Side-chain changes in a nanobody directed at an HTH arsR-type domain-containing protein

The site on this HTH arsR-type domain-containing protein poses a mixed chemical problem. Its helices, strands and loops place nonpolar and aromatic side chains beside charged groups and exposed backbone, so a binder must cover greasy surface without stranding polar atoms. A computed assessment of the modelled interface, rather than any measurement, lies behind every structure and outcome described here.

Target sequence: MLEALFGNSTIEKILFTLLVYGEGYALGIAKTFNAPVNRIQQQLRRLENGGIVASRLIGKVRIYSLNPRYPFLKELQAFLTKAYEFIPEKEKEAYYRKRTRPRRAGKPL

Starting nanobody: QVQLQESGGGLVQAGGSLRLSCAVSGISVDEATGYWYRQAPGKQRELVAIIFYDGDEIYADSAKGRFTISRDNTKNTVYLQMDNLKPEDTAVYYCNAREFIDHYWGQGTQVTVSS

Modelled complex:
Amino acid sequence: MLEALFGNSTIEKILFTLLVYGEGYALGIAKTFNAPVNRIQQQLRRLENGGIVASRLIGKVRIYSLNPRYPFLKELQAFLTKAYEFIPEKEKEAYYRKRTRPRRAGKPL
Amino acid sequence: QVQLQESGGGLVQAGGSLRLSCAVSGISVDEATGYWYRQAPGKQRELVAIIFYDGDEIYADSAKGRFTISRDNTKNTVYLQMDNLKPEDTAVYYCNAREFIDHYWGQGTQVTVSS
């Protein structure tokens, strides 16, 4: 959906994961998308070098989130939130929602 | 309306155990990432443990091996089991849940570990 803008679909998947779940780590993201972990790590490092995500070490696991100091964080979150509305429902179910209940009416997608 | 309510804190002797509960209403705990934080007097709030929506658990070094985060989807509750407590574990413990871009906090529960 956003590959033309970001240059690859892996960045899109990472950003939606961090939007929806708040935080993530390379192996967990790789498992979600059935992707090579080193490709996820490579793109997380790219995003961190650009200041878009930040990481912290919790025990032995590096945890990533959207960077609260990113100058355009609010605009990025608003854009990603809007774009998320257009993700096909099957894709949301597979990657971004592991729920047994319907989405509540009136809540942000 | 999303609400988080902690319970289970109190006074305990060193070496003892406590189980903290975070009762959640308004969202499902299996649709959110759950967190426990703590803040000791005069210190910054620090992360203790994370339980991801898929059940994966991540622990801070200070908690690993002694604390266990868990959840019960039928009771819509997140737990922190704390074993082998030490005086340095004395703090206000907060649960936090994240659903989409929204963060929700409890009011905290005091844990005091006497030597």

Numbering is sequential along each chain, not by an antibody scheme, and residues belong to the nanobody unless assigned to the target. Each mutant is built on the running best, initially the starting nanobody, and compared with it.

The first mutant, Ser28Thr, alters a CDR1 residue with no steady target contact. Computed binding is essentially unchanged. Threonine finds no lasting partner either, and the change is not kept.

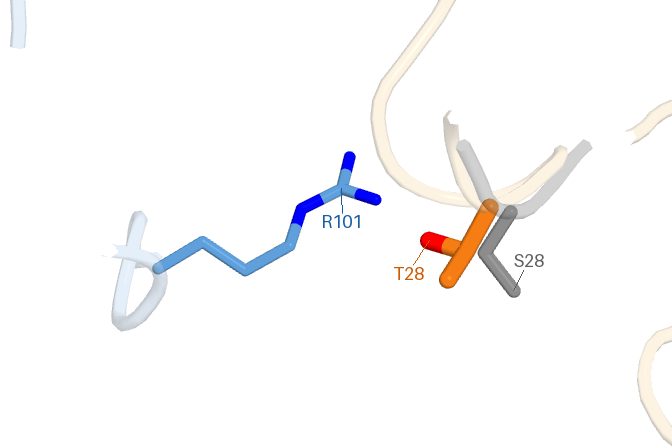
Ser28Thr with target Arg101; in close-ups the old side chain is gray, the new one orange and target residues blue. Each close-up shows one of several predicted models, with close polar atoms joined by dashes; the discussion ignores those that don't recur across predictions.

In Arg98Lys/Ile101Val, the original CDR3 residues rest against target Gly22 and Leu19, respectively. The predicted effect is neutral. Lysine lies against target Tyr21 and Gly22, and valine still reaches target Leu19, so these conservative replacements seem to do much the same job. Neither is retained.

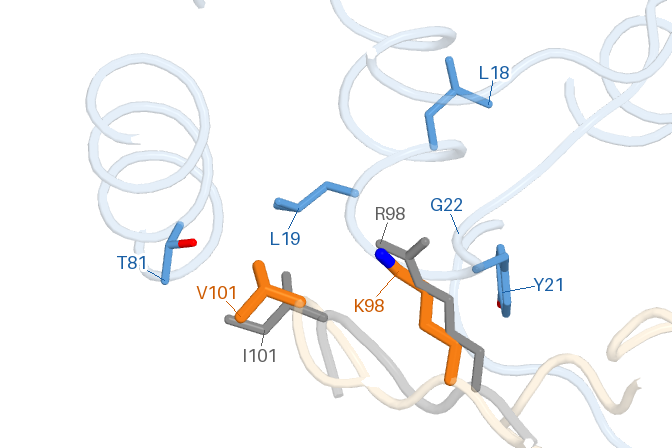
Arg98Lys/Ile101Val with target Leu19, Tyr21 and Gly22.

Phe100Leu replaces a CDR3 ring that nestles among target Leu19, Val20, Thr81 and Tyr84, while its backbone hydrogen-bonds to that of target Val20. The mutant is expected to be a weaker binder. It has no reliably modelled pose, but leucine is plausibly too small for this helical patch.

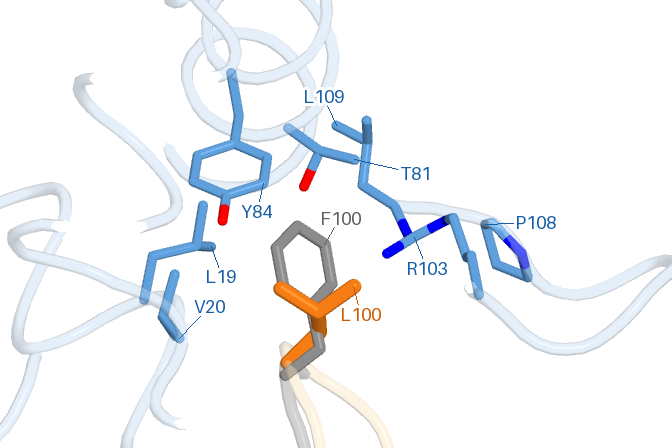
Phe100Leu with target Leu19, Val20, Thr81 and Tyr84.

Gly26Ala adds a methyl group at a CDR1 position that makes no lasting contact. The modelled interaction holds level. Alanine also stays clear of the target and is not adopted.

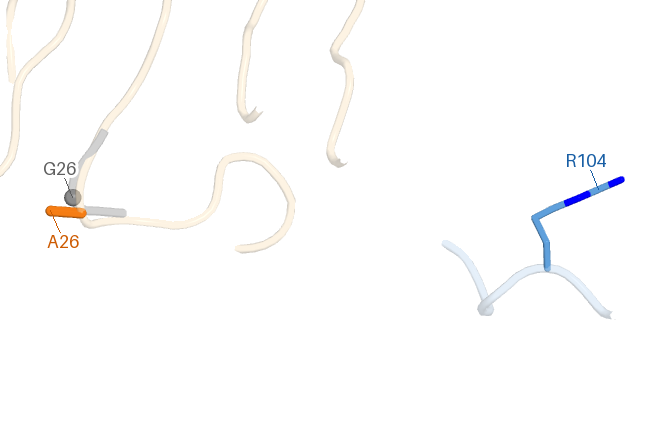
Gly26Ala with target Arg104.

Gly26Asn places an amide at the same noncontacting position. Computed binding again stays about the same. Asparagine gains no steady partner, suggesting that the position lies outside the interface, and glycine remains.

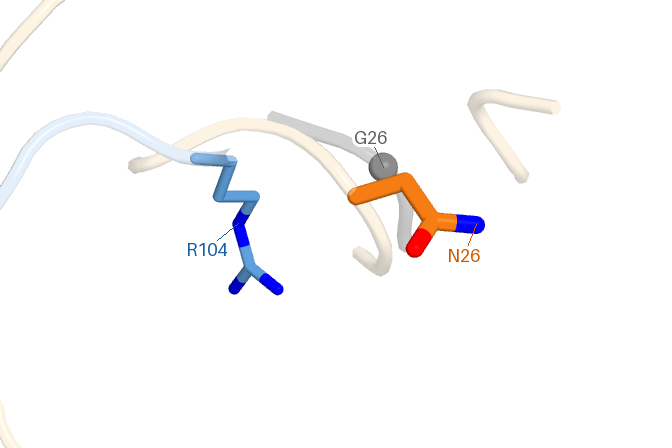
Gly26Asn with target Arg104.

Tyr35Val removes a CDR1 ring that leans on target Glu23. No appreciable effect on affinity is predicted. Valine only grazes that glutamate, but Ile50 now meets target Ile63, which may offset the loss. The running best keeps tyrosine.

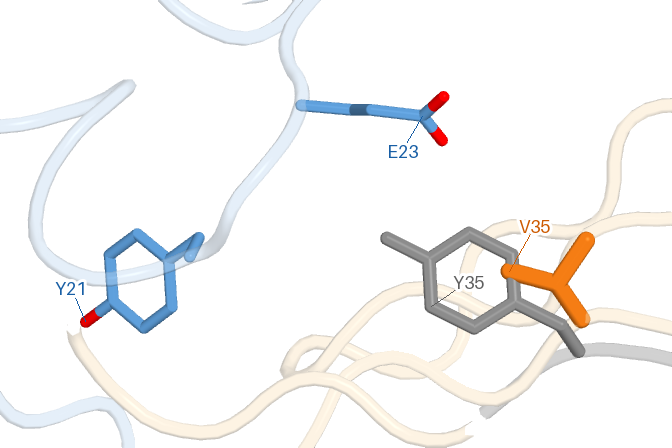
Tyr35Val with target Tyr21 and Glu23.

Asp102Phe exchanges a CDR3 acid, which has no steady target contact, for an aromatic ring. The predicted effect is negative. No dependable pose emerges, and the original contacts offer no explanation.

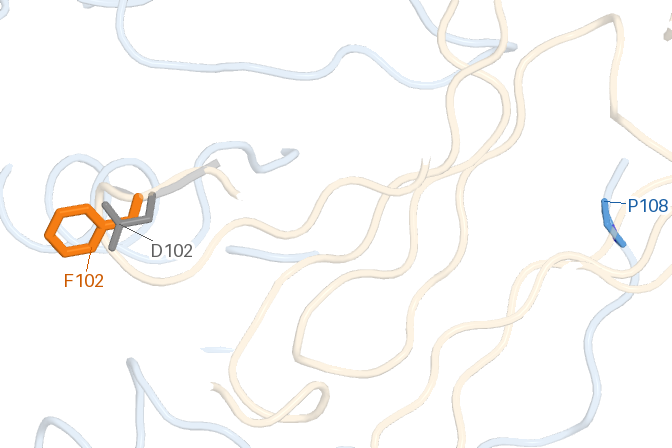
Asp102Phe with target Pro108.

Ser28Arg/Phe52Met changes both the noncontacting serine and a CDR2 ring that covers target Glu23, Gly24 and Tyr25. Predicted affinity is about the same. Arginine makes no steady contact, while methionine holds only target Tyr25, perhaps enough for a long nonpolar chain to stand in for the ring. The pair is not kept.

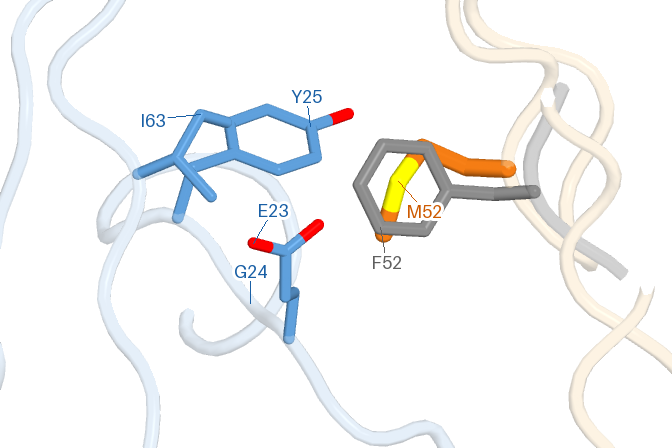
Phe52Met with target Glu23, Gly24, Tyr25 and Ile63.

Phe52Tyr/Tyr59His adds a hydroxyl to that ring and replaces a CDR2 tyrosine that brushes target Ile58 and Gly59. Computed binding goes down, and the nanobody cannot be placed with confidence. The hydroxyl may be hard to accommodate against the target loop, but either change could be responsible.

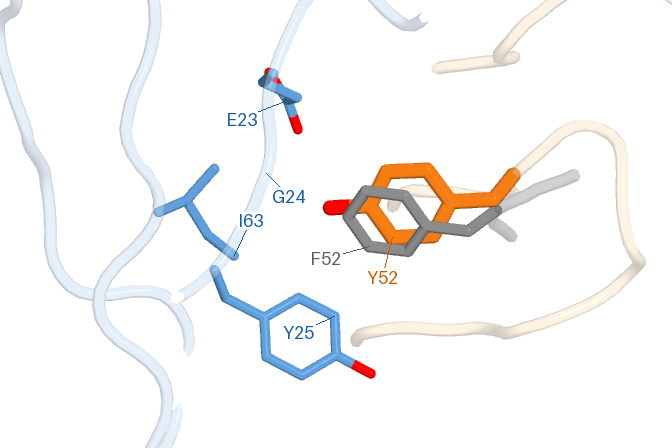
Phe52Tyr with target Glu23, Gly24, Tyr25 and Ile63.

Ile50Thr makes polar a CDR2 residue in only slight contact with target Glu23. This is expected to reduce affinity. The pose becomes uncertain, and so marginal a contact hardly explains the loss; isoleucine may instead support neighbouring nanobody side chains.

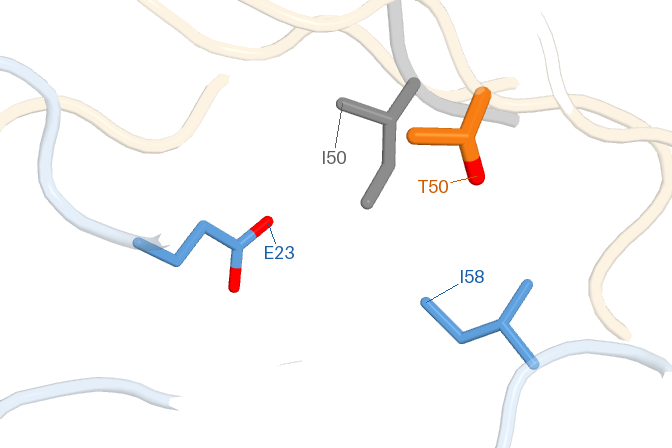
Ile50Thr with target Glu23 and Ile58.

Phe52Thr puts a short polar residue in place of the ring over target Glu23, Gly24 and Tyr25. The modelled interaction gets weaker, with no trustworthy pose. Alongside the methionine and tyrosine mutants, this suggests a preference for a sizeable, nonpolar side chain.

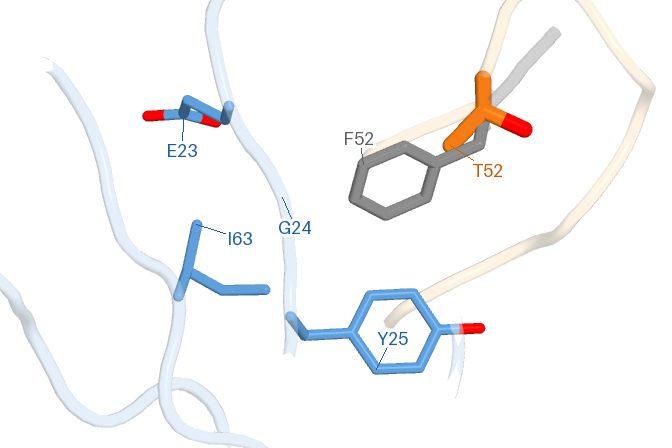
Phe52Thr with target Glu23, Gly24, Tyr25 and Ile63.

Asp102Leu substitutes an aliphatic group for the noncontacting CDR3 aspartate. Computed binding falls, and the placement is again unreliable. Since both hydrophobic replacements fare poorly, aspartate may help the loop keep its shape or its exposure to water, though no target contact shows this.

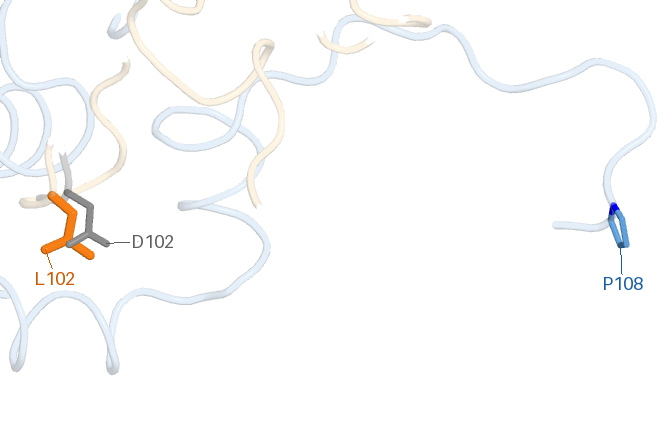
Asp102Leu with target Pro108.

Asp56Phe replaces a CDR2 acid that touches and hydrogen-bonds to target Tyr25 and forms a salt bridge with target Lys31. The mutant is expected to be a much stronger binder and becomes the running best. Phenylalanine lies against target Tyr25 and Val61, while Asp54 takes over hydrogen bonding to that tyrosine. Burying nonpolar surface probably outweighs the lost salt bridge, which would have competed with water.

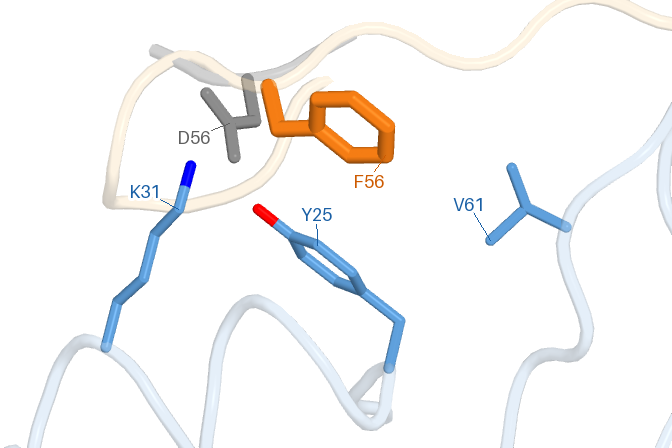
Asp56Phe with target Tyr25, Lys31 and Val61.

Phe100Leu is now made on this background, where the ring contacts target Leu19, Val20 and Tyr84 and the backbone pairs with target Val20. The predicted effect is negative once more. Leucine touches only target Val20 and the backbone hydrogen bond disappears, suggesting that the ring both fills the patch and holds CDR3 in register.

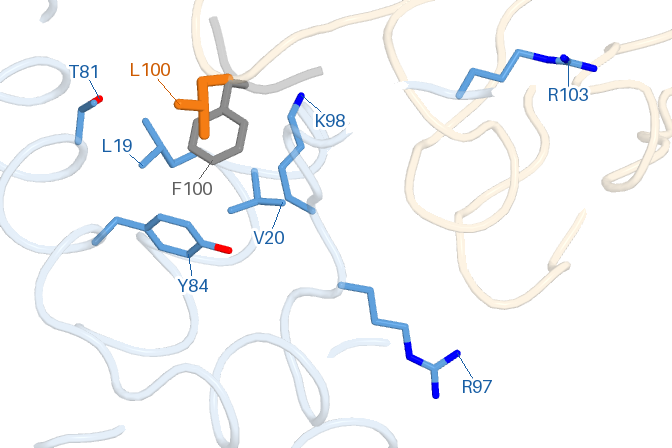
Phe100Leu with target Leu19, Val20, Thr81 and Tyr84.

Glu99Arg reverses the charge of a CDR3 residue that initially formed a salt bridge with target Arg99 but in the running best merely skims target Val20. The change is expected to enhance affinity and is carried forward. Arginine lightly touches target Val20, Tyr21, Tyr96 and Arg97, and Glu31 gains contact with target Arg97. Such light contacts explain little, although the longer chain may help settle this stretch of the target.

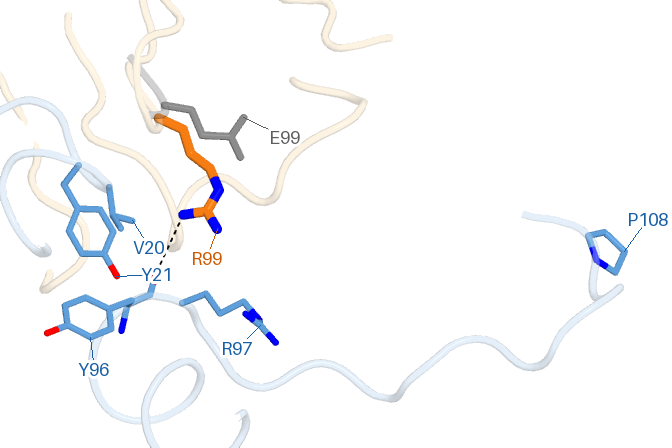
Glu99Arg with target Val20, Tyr21, Tyr96 and Arg97.

Arg98Tyr/Ile101Leu replaces an arginine that rests on target Gly22 and forms a salt bridge with target Glu23, and an isoleucine now against target Gln77. Computed binding goes up, and both changes enter the running best. Tyrosine spreads over target Val20, Tyr21 and Gly22 and hydrogen-bonds to the backbone of target Leu19, while leucine contacts target Leu19 and Gln77. Phe100 regains target Thr81 but loses a backbone hydrogen bond it had formed with target Leu19. Fuller coverage of the helix end is the likely benefit, though neither change can be credited alone.

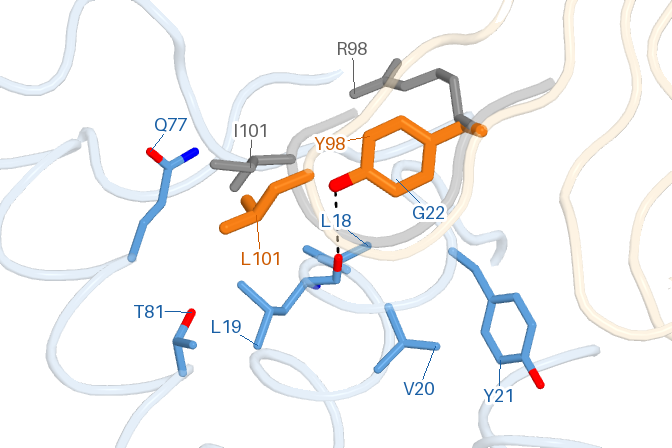
Arg98Tyr/Ile101Leu with target Leu19, Val20, Tyr21, Gly22 and Gln77.

Glu31Asp shortens the CDR1 acid lying against target Arg97. The modelled interaction is about as strong as before. Aspartate keeps that contact, reaches target Lys98 and hydrogen-bonds to its backbone, so added contacts need not bring a net gain. Glutamate is retained.

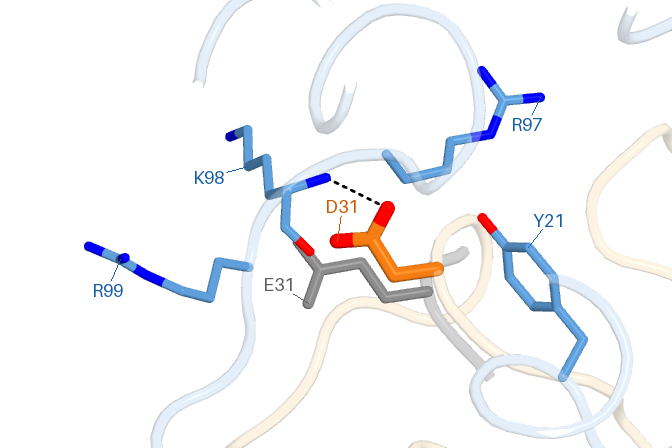
Glu31Asp with target Arg97 and Lys98.

Tyr53Leu removes a CDR2 ring that contacts target Tyr21 and Lys98 and hydrogen-bonds to target Thr32. Predicted affinity drops. Leucine still meets target Tyr21, and its backbone hydrogen-bonds to target Lys98, but it cannot supply the hydroxyl for target Thr32. That loss and the smaller contact surface probably account for the decline.

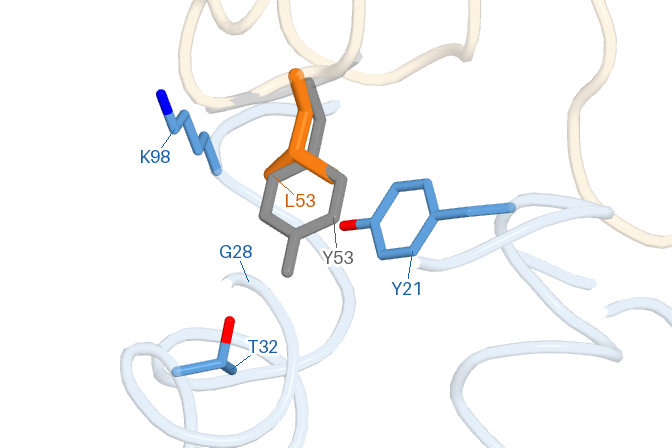
Tyr53Leu with target Tyr21, Thr32 and Lys98.

Asp30Ser neutralizes a CDR1 residue in glancing contact with target Lys98. Computed binding hardly moves. Serine has no steady partner, implying that the original contact contributes little, and the change is not kept.

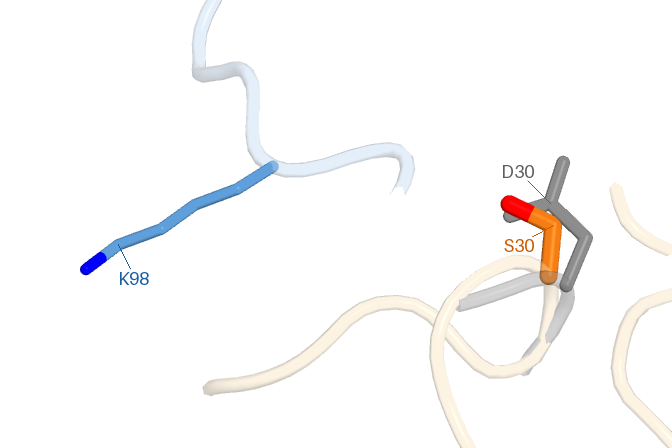
Asp30Ser with target Lys98.

The best design overall is Asp56Phe/Arg98Tyr/Glu99Arg/Ile101Leu, which has a confidently modelled interface and is predicted to bind far more strongly than the starting nanobody.

Final sequence: QVQLQESGGGLVQAGGSLRLSCAVSGISVDEATGYWYRQAPGKQRELVAIIFYDGFEIYADSAKGRFTISRDNTKNTVYLQMDNLKPEDTAVYYCNAYRFLDHYWGQGTQVTVSS

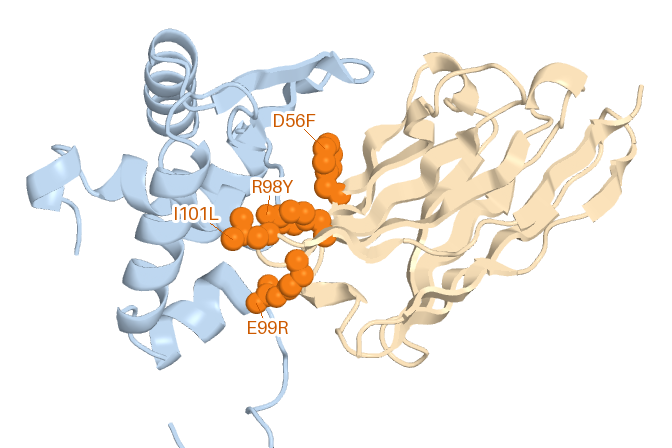
The whole final complex, with the target pale blue, the nanobody pale orange and side chains that differ from the start as orange spheres.

The predictions favor aromatic and nonpolar coverage of two target regions. Over target Tyr25 and the strand residues Ile58, Val61 and Ile63, they favor phenylalanine at nanobody position 56 and a large nonpolar residue at 52, supported by Leu47 and Ile58. Around target Leu19 to Gly22 and the neighbouring helix, they favor phenylalanine at 100 and the pairing of Tyr98 with Leu101. The favored polar groups have specific partners: Tyr53 bonds to target Thr32, Asp54 to target Tyr25, and Thr33, Tyr98 and Phe100 to the target backbone. Arginine is preferred to glutamate at 99, where in the final model it hydrogen-bonds to the backbone of target Tyr96.

The predictions disfavor leucine at 53 or 100, threonine at 50 or 52, and hydrophobic replacements for Asp102, while the changes tried at 26, 28, 30, 31 and 35 offer little. Salt bridges need not be preserved for their own sake, since those at 56 and 98 give way to aromatic contacts in designs with stronger computed binding.